# Exploring a minibinder interface with a p15/PC4 family protein

Our target is a transcriptional coactivator p15/PC4 family protein from Sphingorhabdus sp.

Target sequence: MSARTLLSYPHRGDTVLVQISEHGGKTFANFRKWYSDGNSLKPTRQGVTIPLEALPDLYAALGAYLADMAPAGLKTP

Starting binder, our first reference: SEFDEFMEELRELKREALSAKSRRERRLGLYAAAILMVMFWLENPPESEEEERYRIEAFREFYEELDEALRRIEEEES

Co-folded model of the target and the binder:
């Protein structure tokens, strides 16, 4: 029914909203760029919808990826 | 640079996320900030190996800051 805005980030005249919403009994985080046409905010096609419970897993996966890319161990591939 | 400006915005978003009253919302905001790094990277891929390394170092540094903040929130729950 209604979306709840968690974060709002302006970028190059557009706004990225991170919104929490429910659909089909599940809760999602929607990361999407929006623009204003002077009257209201309208969504763009630039975005992704992620199940809320997946956010901690994605966070952990990012951390593992960044640790593997650390330059300090470059001599041991 | 556009990347440096983005990193400044991310730190601002981290401060905003930490101002939320509930621990759940603070955690969600921190996770969201980390995922925004991925969105930026995919929309603005680095143009050189040197820029890629610079961004990875910056992302690692910010991720450590997020991880510390998350640990502090967990300590509140214990």
């Amino acid at each position: 029914m209604s979306a709840r805005t968690l974060l709002s980030y302006p970028h190059r005249g557009d706004t990225v909203l991170v919104q929490i919403s429910e659909h089909g009994g599940k809760t999602f985080a929607n990361f999407r760029k929006w623009y204003s046409d002077g009257n209201s905010l309208k969504p763009t096609r630039q975005g992704v919808t992620i199940p809320l419970e997946a956010l901690p897993d994605l966070y952990a996966a990012l951390g593992a990826y960044l640790a593997d890319m650390a330059p300090a161990g470059l001599k041991t591939p | 640079s556009e990347f440096d400006e983005f990193m400044e915005e991310l730190r601002e978003l981290k401060r905003e996320a930490l101002s939320a009253k509930s621990r759940r919302e603070r955690r969600l905001g921190l996770y969201a900030a980390a995922i925004l790094m991925v969105m930026f990277w995919l929309e603005n891929p680095p143009e050189s190996e040197e820029e890629e390394r610079y961004r990875i170092e910056a992302f690692r540094e910010f991720y450590e800051e997020l991880d510390e903040a998350l640990r502090r929130i967990e300590e509140e729950e214990s």

Every structure and binding effect we discuss is inferred by computation, not observed in an experiment.

## Trial 1: Y31→F + A32→Y

We begin in binder helix 2, where Y31 rests against target L55, P56 and Y59, and A32 against target L7, V18 and F31. Predicted binding is greatly reduced. The variant cannot be placed reliably, so we have no contacts to inspect. Tyrosine may be too large for the alanine's space, though the pair does not separate the two mutations.

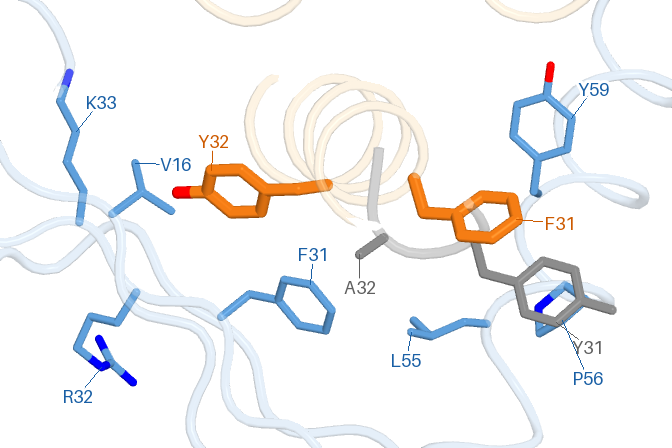
A32→Y + Y31→F, with old side chains gray, new ones orange, and target residues, including F31, L55 and Y59, blue. The close-ups each come from a single predicted structure, whose polar contacts are dashed; the text counts only contacts that most of the models share.

## Trial 2: Y31→R + Y54→R

Binder Y31 lies along the target helix, while Y54, in helix 3, has no lasting partner. This pair is predicted to be beneficial and becomes the reference. Binder R31 still meets target L55, P56 and Y59, and R54 stays free. Binder I35 gains target L55, while A32 loses target V18. Arginine's long stem can plausibly replace the ring's packing, but the contacts do not tell us which mutation helps.

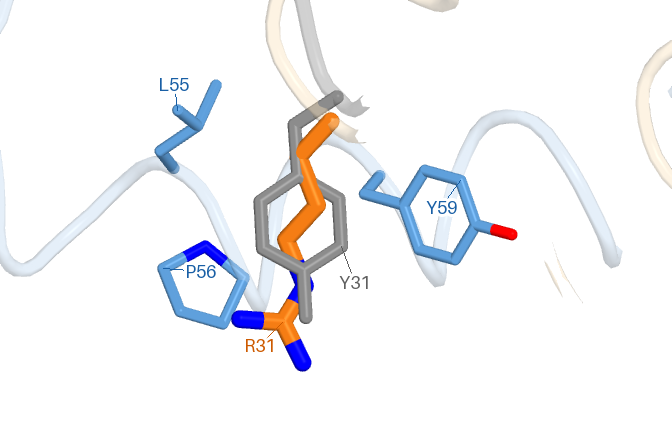
Y31→R beside target L55, P56 and Y59.

## Trial 3: L28→M + R31→Y + Y63→F

We restore tyrosine at 31 and change binder L28, which touches target L6, I20 and L52, along with Y63, which hydrogen-bonds to the backbone of target Y59. Predicted binding is reduced. Binder M28 now meets target L52 and L55, Y31 keeps the same partners, and F63 retains the packing without the hydrogen bond. Binder R60 also loses its bond to the target L66 backbone. Any of the three mutations could contribute.

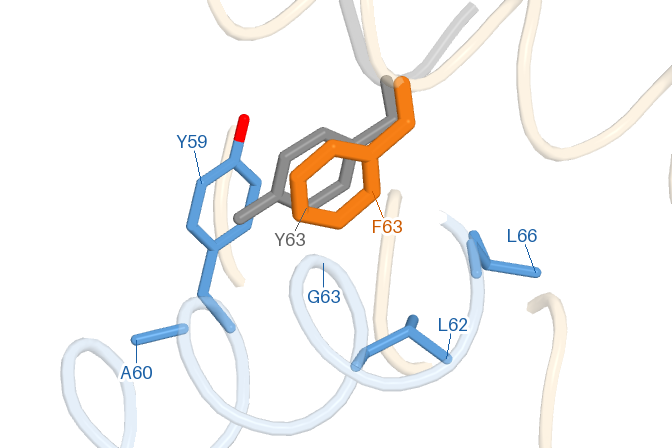
Y63→F near target Y59, L62, G63 and L66.

## Trial 4: E25→W + F59→V + L66→Y

Binder E25 forms a salt bridge with target R4. Watch the numbers in helix 3: binder F59 touches target L66, and binder L66 touches target Y59. The combination is predicted to be strongly deleterious. No dependable complex emerges, perhaps because we remove a charge pair while reshaping two hydrophobic contacts.

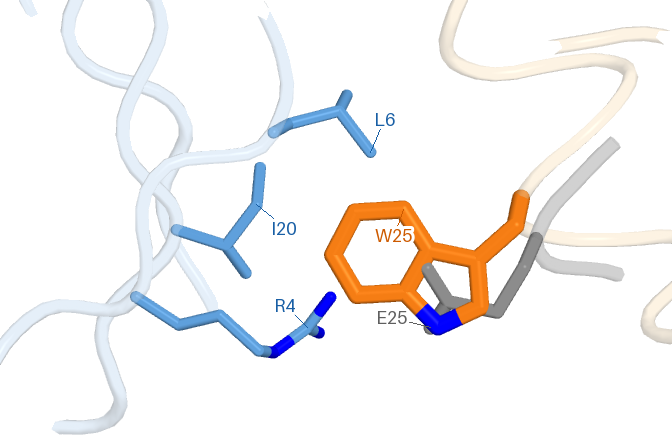
E25→W, overlaid on the reference pose, near target R4, L6 and I20.

## Trial 5: E25→D + L28→F

Now we shorten the acid facing target R4 and enlarge the leucine beside target L6, I20 and L52. Predicted binding is essentially unchanged, so the reference stays. Binder D25 keeps the salt bridge and adds target L6, while F28 meets target L52 and L55. The shorter acid appears sufficient to reach its partner.

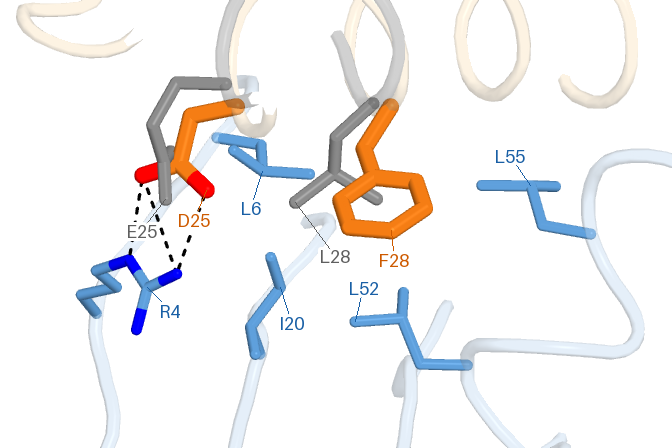
L28→F + E25→D with target R4, L6, L52 and L55.

## Trial 6: E25→M + L36→N

Binder E25 pairs with target R4, and L36 covers Y9 and V18 on the target's strands. Here predicted binding is sharply reduced. Binder M25 has no salt bridge and only grazes target L6, while N36 makes faint contacts. Losing a charge pair and placing an amide on a hydrophobic surface are both likely costs.

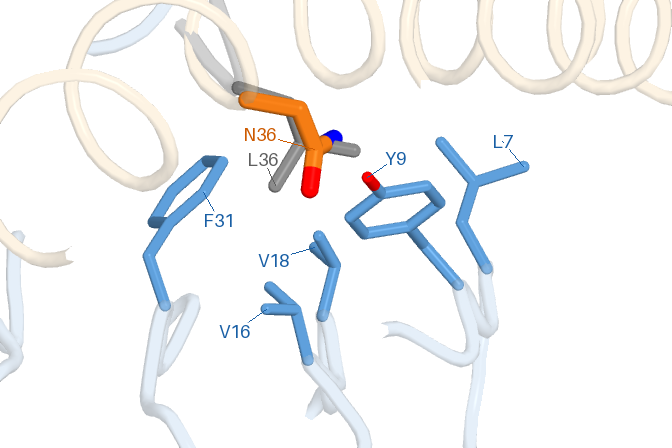
L36→N among target L7, Y9, V16 and V18.

## Trial 7: L28→A + G29→P + L36→Q

All three sit in binder helix 2: the leucines make hydrophobic contacts, including target L52 and V18, and G29 brushes target L6 and L7. The set is predicted to be highly deleterious. We get no trustworthy arrangement. Proline may disrupt the helix, and the other mutations remove nonpolar surface.

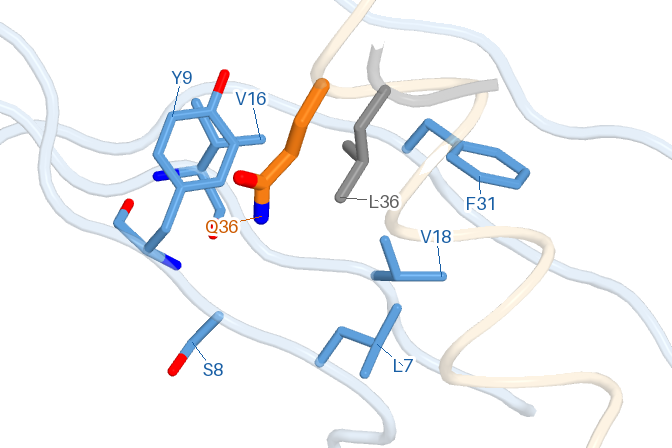
L36→Q, overlaid on the reference pose, near target Y9, V18 and F31.

## Trial 8: E16→Q + A20→L + E52→R

Binder E16, in helix 1, just reaches target L6; loop residue A20 and helix 3 residue E52 have no stable partners. Predicted binding is improved, and we carry all three forward. Binder Q16 hydrogen-bonds to the target S8 backbone, L20 settles against target L6, and R52 skims target Y65 and M69. A better hold on the target strand is a reasonable explanation, though no mutation is isolated.

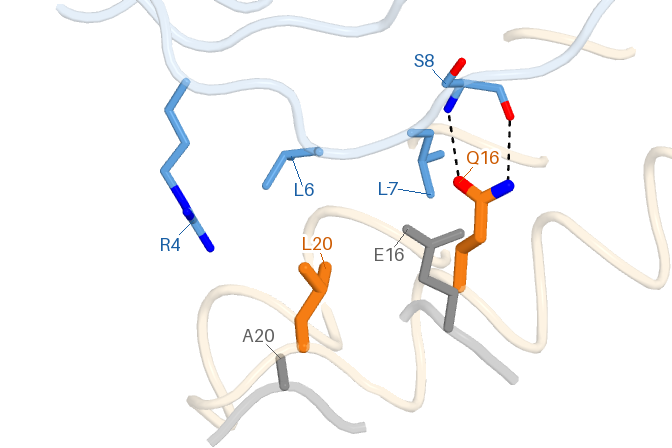
E16→Q + A20→L alongside target L6, L7 and S8.

## Trial 9: E9→S + F40→R

Binder E9 lies against target Y9 and P10, and F40 lightly touches target H11. The prediction is a large reduction in binding. Binder S9 keeps only target Y9, yet R40 gains packing and a hydrogen bond with target H11. Partly burying arginine's charge may cost more than that bond repays.

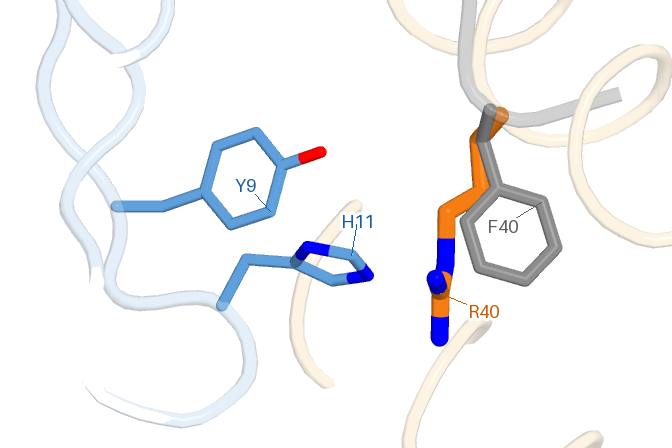
F40→R next to target Y9 and H11.

## Trial 10: M37→F + M39→Y

Two methionines in binder helix 2 become aromatic: M37, at the edge of target L62, and M39, against target F31. This is predicted to be deleterious. Neither ring holds a steady target contact, and binder L36 loses target Y9, although some contacts appear elsewhere. Flexible methionine may fit where a rigid ring cannot.

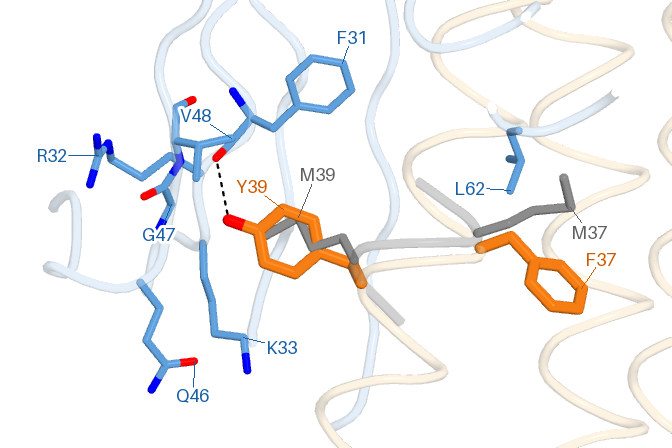
M39→Y + M37→F with target F31, K33 and L62.

## Trial 11: E9→S + Y63→M + I73→V

Binder E9 touches target Y9 and P10; Y63 spans target Y59, L62, G63 and L66; and I73 has no regular partner. Together the mutations are predicted to be about neutral, and we keep the reference. Binder S9 loses target P10, and M63 retains only target Y59 and L62, without the hydrogen bond. That bond seems dispensable here, and serine's tolerance points suspicion in trial 9 toward F40→R.

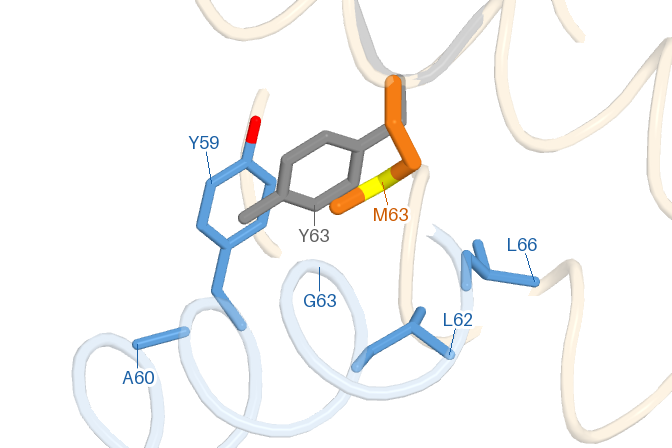
Y63→M facing target Y59, L62, G63 and L66.

## Trial 12: A32→F + A34→I + M37→Y

What happens if we add bulk along binder helix 2? A32 faces target F31, A34 faces target Y59, and M37 grazes target L62. Predicted binding is severely reduced, and the binder's position becomes uncertain. As in trial 1, crowding at a closely fitting alanine is a plausible cause.

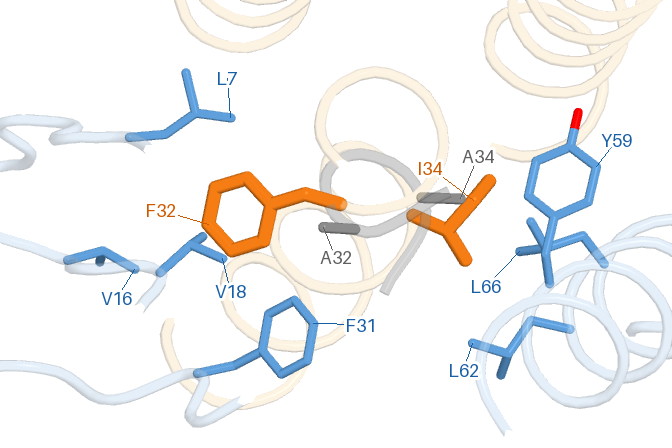
A32→F + A34→I near target V18, F31 and Y59.

## Trial 13: E25→Q + R52→N

Amides replace binder E25, the partner of target R4, and R52, which brushes target Y65 and M69. The pair is predicted to be deleterious. Binder Q25 only skims target R4 and L6, and N52 skims target M69. Glutamine keeps glutamate's size without its charge, so the missing salt bridge is a likely contributor.

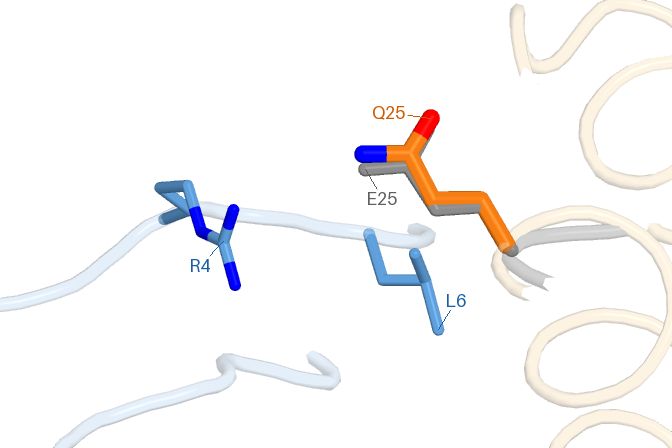
E25→Q beside target R4 and L6.

## Trial 14: A32→R + Y63→M

Binder A32 sits against target F31, and Y63 lies along the target helix. Predicted binding is greatly reduced, with no credible docked structure. Because Y63→M is tolerated in trial 11, we suspect the arginine, which would bring both bulk and charge into a tight hydrophobic site.

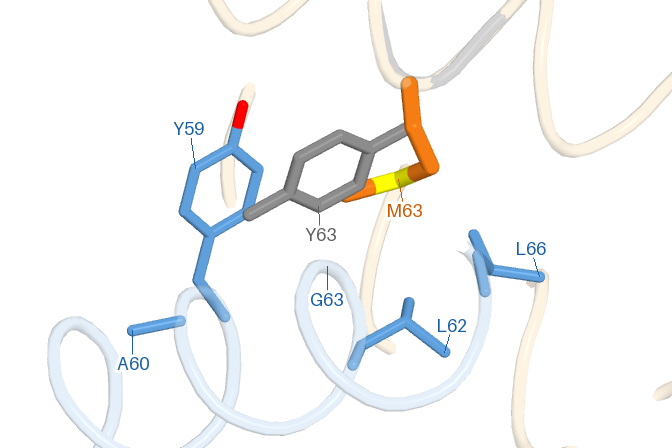
Y63→M, overlaid on the reference pose, near target Y59, L62 and L66.

## Trial 15: Q16→Y + L28→F

Binder Q16 bonds to the target S8 backbone, and L28 touches target L52. These mutations are predicted to be strongly deleterious. Binder F28 reaches a broader hydrophobic patch, but Y16 trades the hydrogen bond for contact with target L7, and L20 loses target L6. Since L28→F belongs to a neutral pair in trial 5, disturbance around position 16 seems the likelier cause.

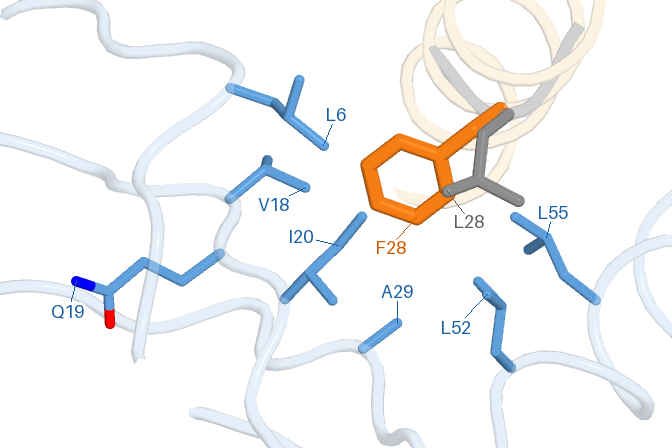
L28→F among target L6, V18, I20, L52 and L55.

## Trial 16: Y63→F + L66→V

Both binder residues lean on target Y59 from helix 3. Predicted binding is reduced. Binder F63 and V66 keep their packing partners, and F63 has a backbone hydrogen bond to target Y59, while binder D67 loses its own. Subtly altered seating around that tyrosine may matter, but the contacts offer no clear explanation.

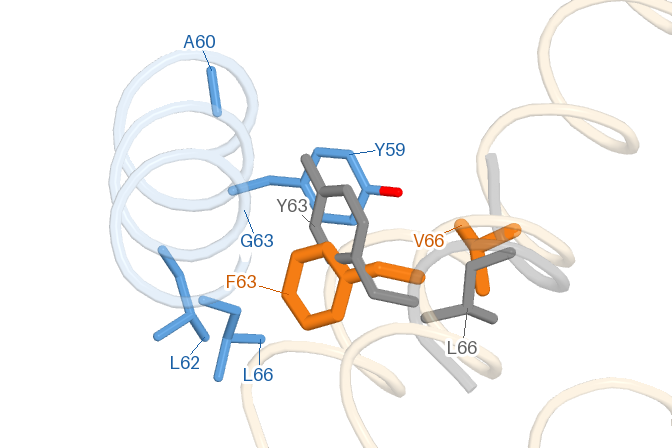
Y63→F + L66→V with target Y59, L62 and L66.

## Trial 17: E9→L + E25→I

Two binder acids become hydrophobic: E9, beside target Y9 and P10, and E25, paired with target R4. We see a large reduction in predicted binding. Binder L9 keeps only target Y9, and I25 makes glancing contact with target R4 and L6. Again, the lost salt bridge probably contributes.

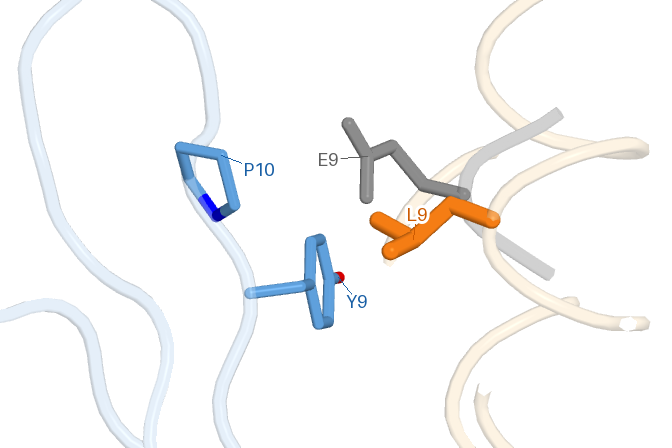
E9→L next to target Y9 and P10.

## Trial 18: E2→R + E43→Q + F59→R

Binder E2 and E43 form salt bridges with target R12 and K33, respectively, and binder F59 covers target L66. The trio is predicted to be highly deleterious, leaving the binding geometry unresolved. Charge repulsion, lost ion pairs and lost hydrophobic packing could each play a part.

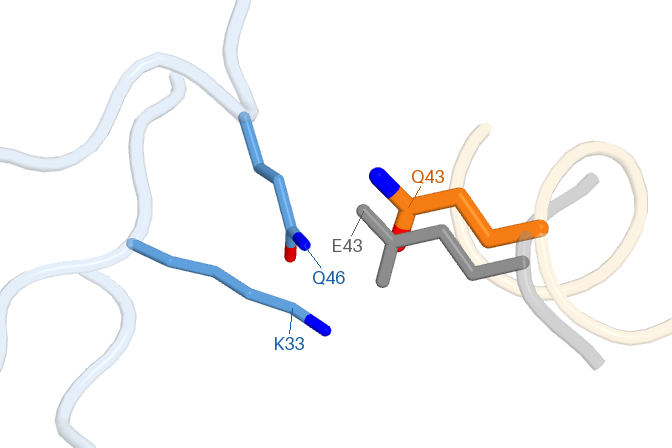
E43→Q, overlaid on the reference pose, near target K33 and Q46.

## Trial 19: E9→S + E25→D

We return to binder E9, against target Y9 and P10, and E25, bridging to target R4. Predicted binding is improved, giving us a new reference. Binder S9 keeps target Y9, while D25 preserves the salt bridge and adds target L6. The shorter acid may fit more snugly, although each mutation also appears in a neutral combination, so neither earns sole credit.

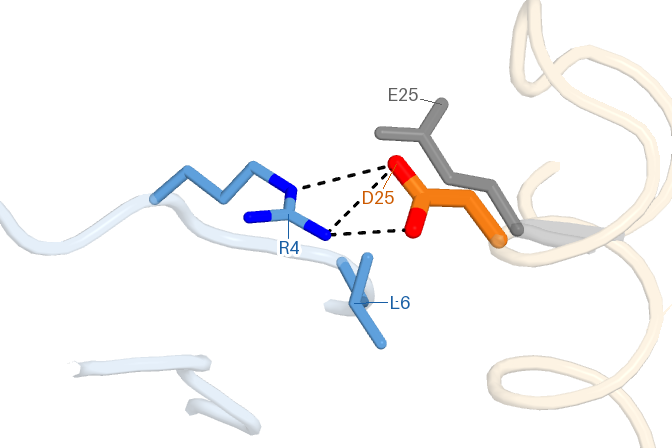
E25→D beside target R4 and L6.

## What this target wants from a binder

Our best design carries E9→S + E16→Q + A20→L + E25→D + Y31→R + E52→R + Y54→R. Its interface is confidently modelled, and predicted binding is greatly improved over the start.

Final sequence: SEFDEFMESLRELKRQALSLKSRRDRRLGLRAAAILMVMFWLENPPESEEERRRRIEAFREFYEELDEALRRIEEEES

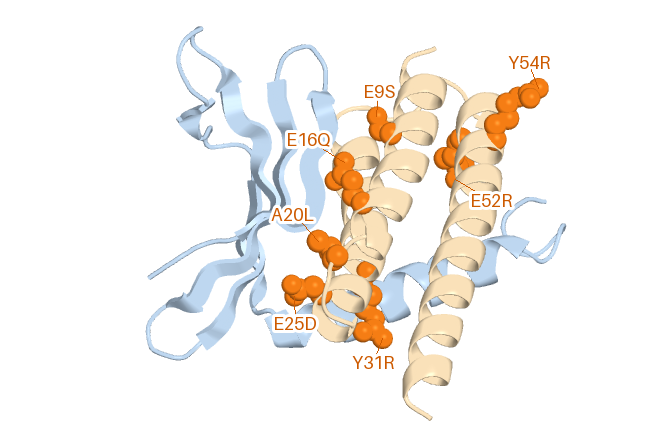
The final complex, with the target pale blue, the binder pale orange, and side chains that differ from the start as orange spheres.

Because mutations come in groups, our lessons remain inferences. The predictions favor a hydrophobic core on binder helix 2, with small alanines at 32 and 34 surrounded by L28, I35, L36, V38, M39 and F40. Arginine suits position 31, beside the target helix. That helix is also covered by binder F59, Y63, L66 and L70, with D67 hydrogen-bonding to target Y59.

Around this core, the predictions favor acids facing the target's basic residues: most clearly binder position 25 opposite target R4, and more tentatively 2 and 43. Along the target strand, they favor binder Q16 for a hydrogen bond and L20 for packing, with serine accommodated at 9.

They disfavor combinations that enlarge binder position 32, remove the charge at 25, make 36 polar, put proline in helix 2, or place arginine at 40 or 59. Extra contacts alone do not ensure better predicted binding.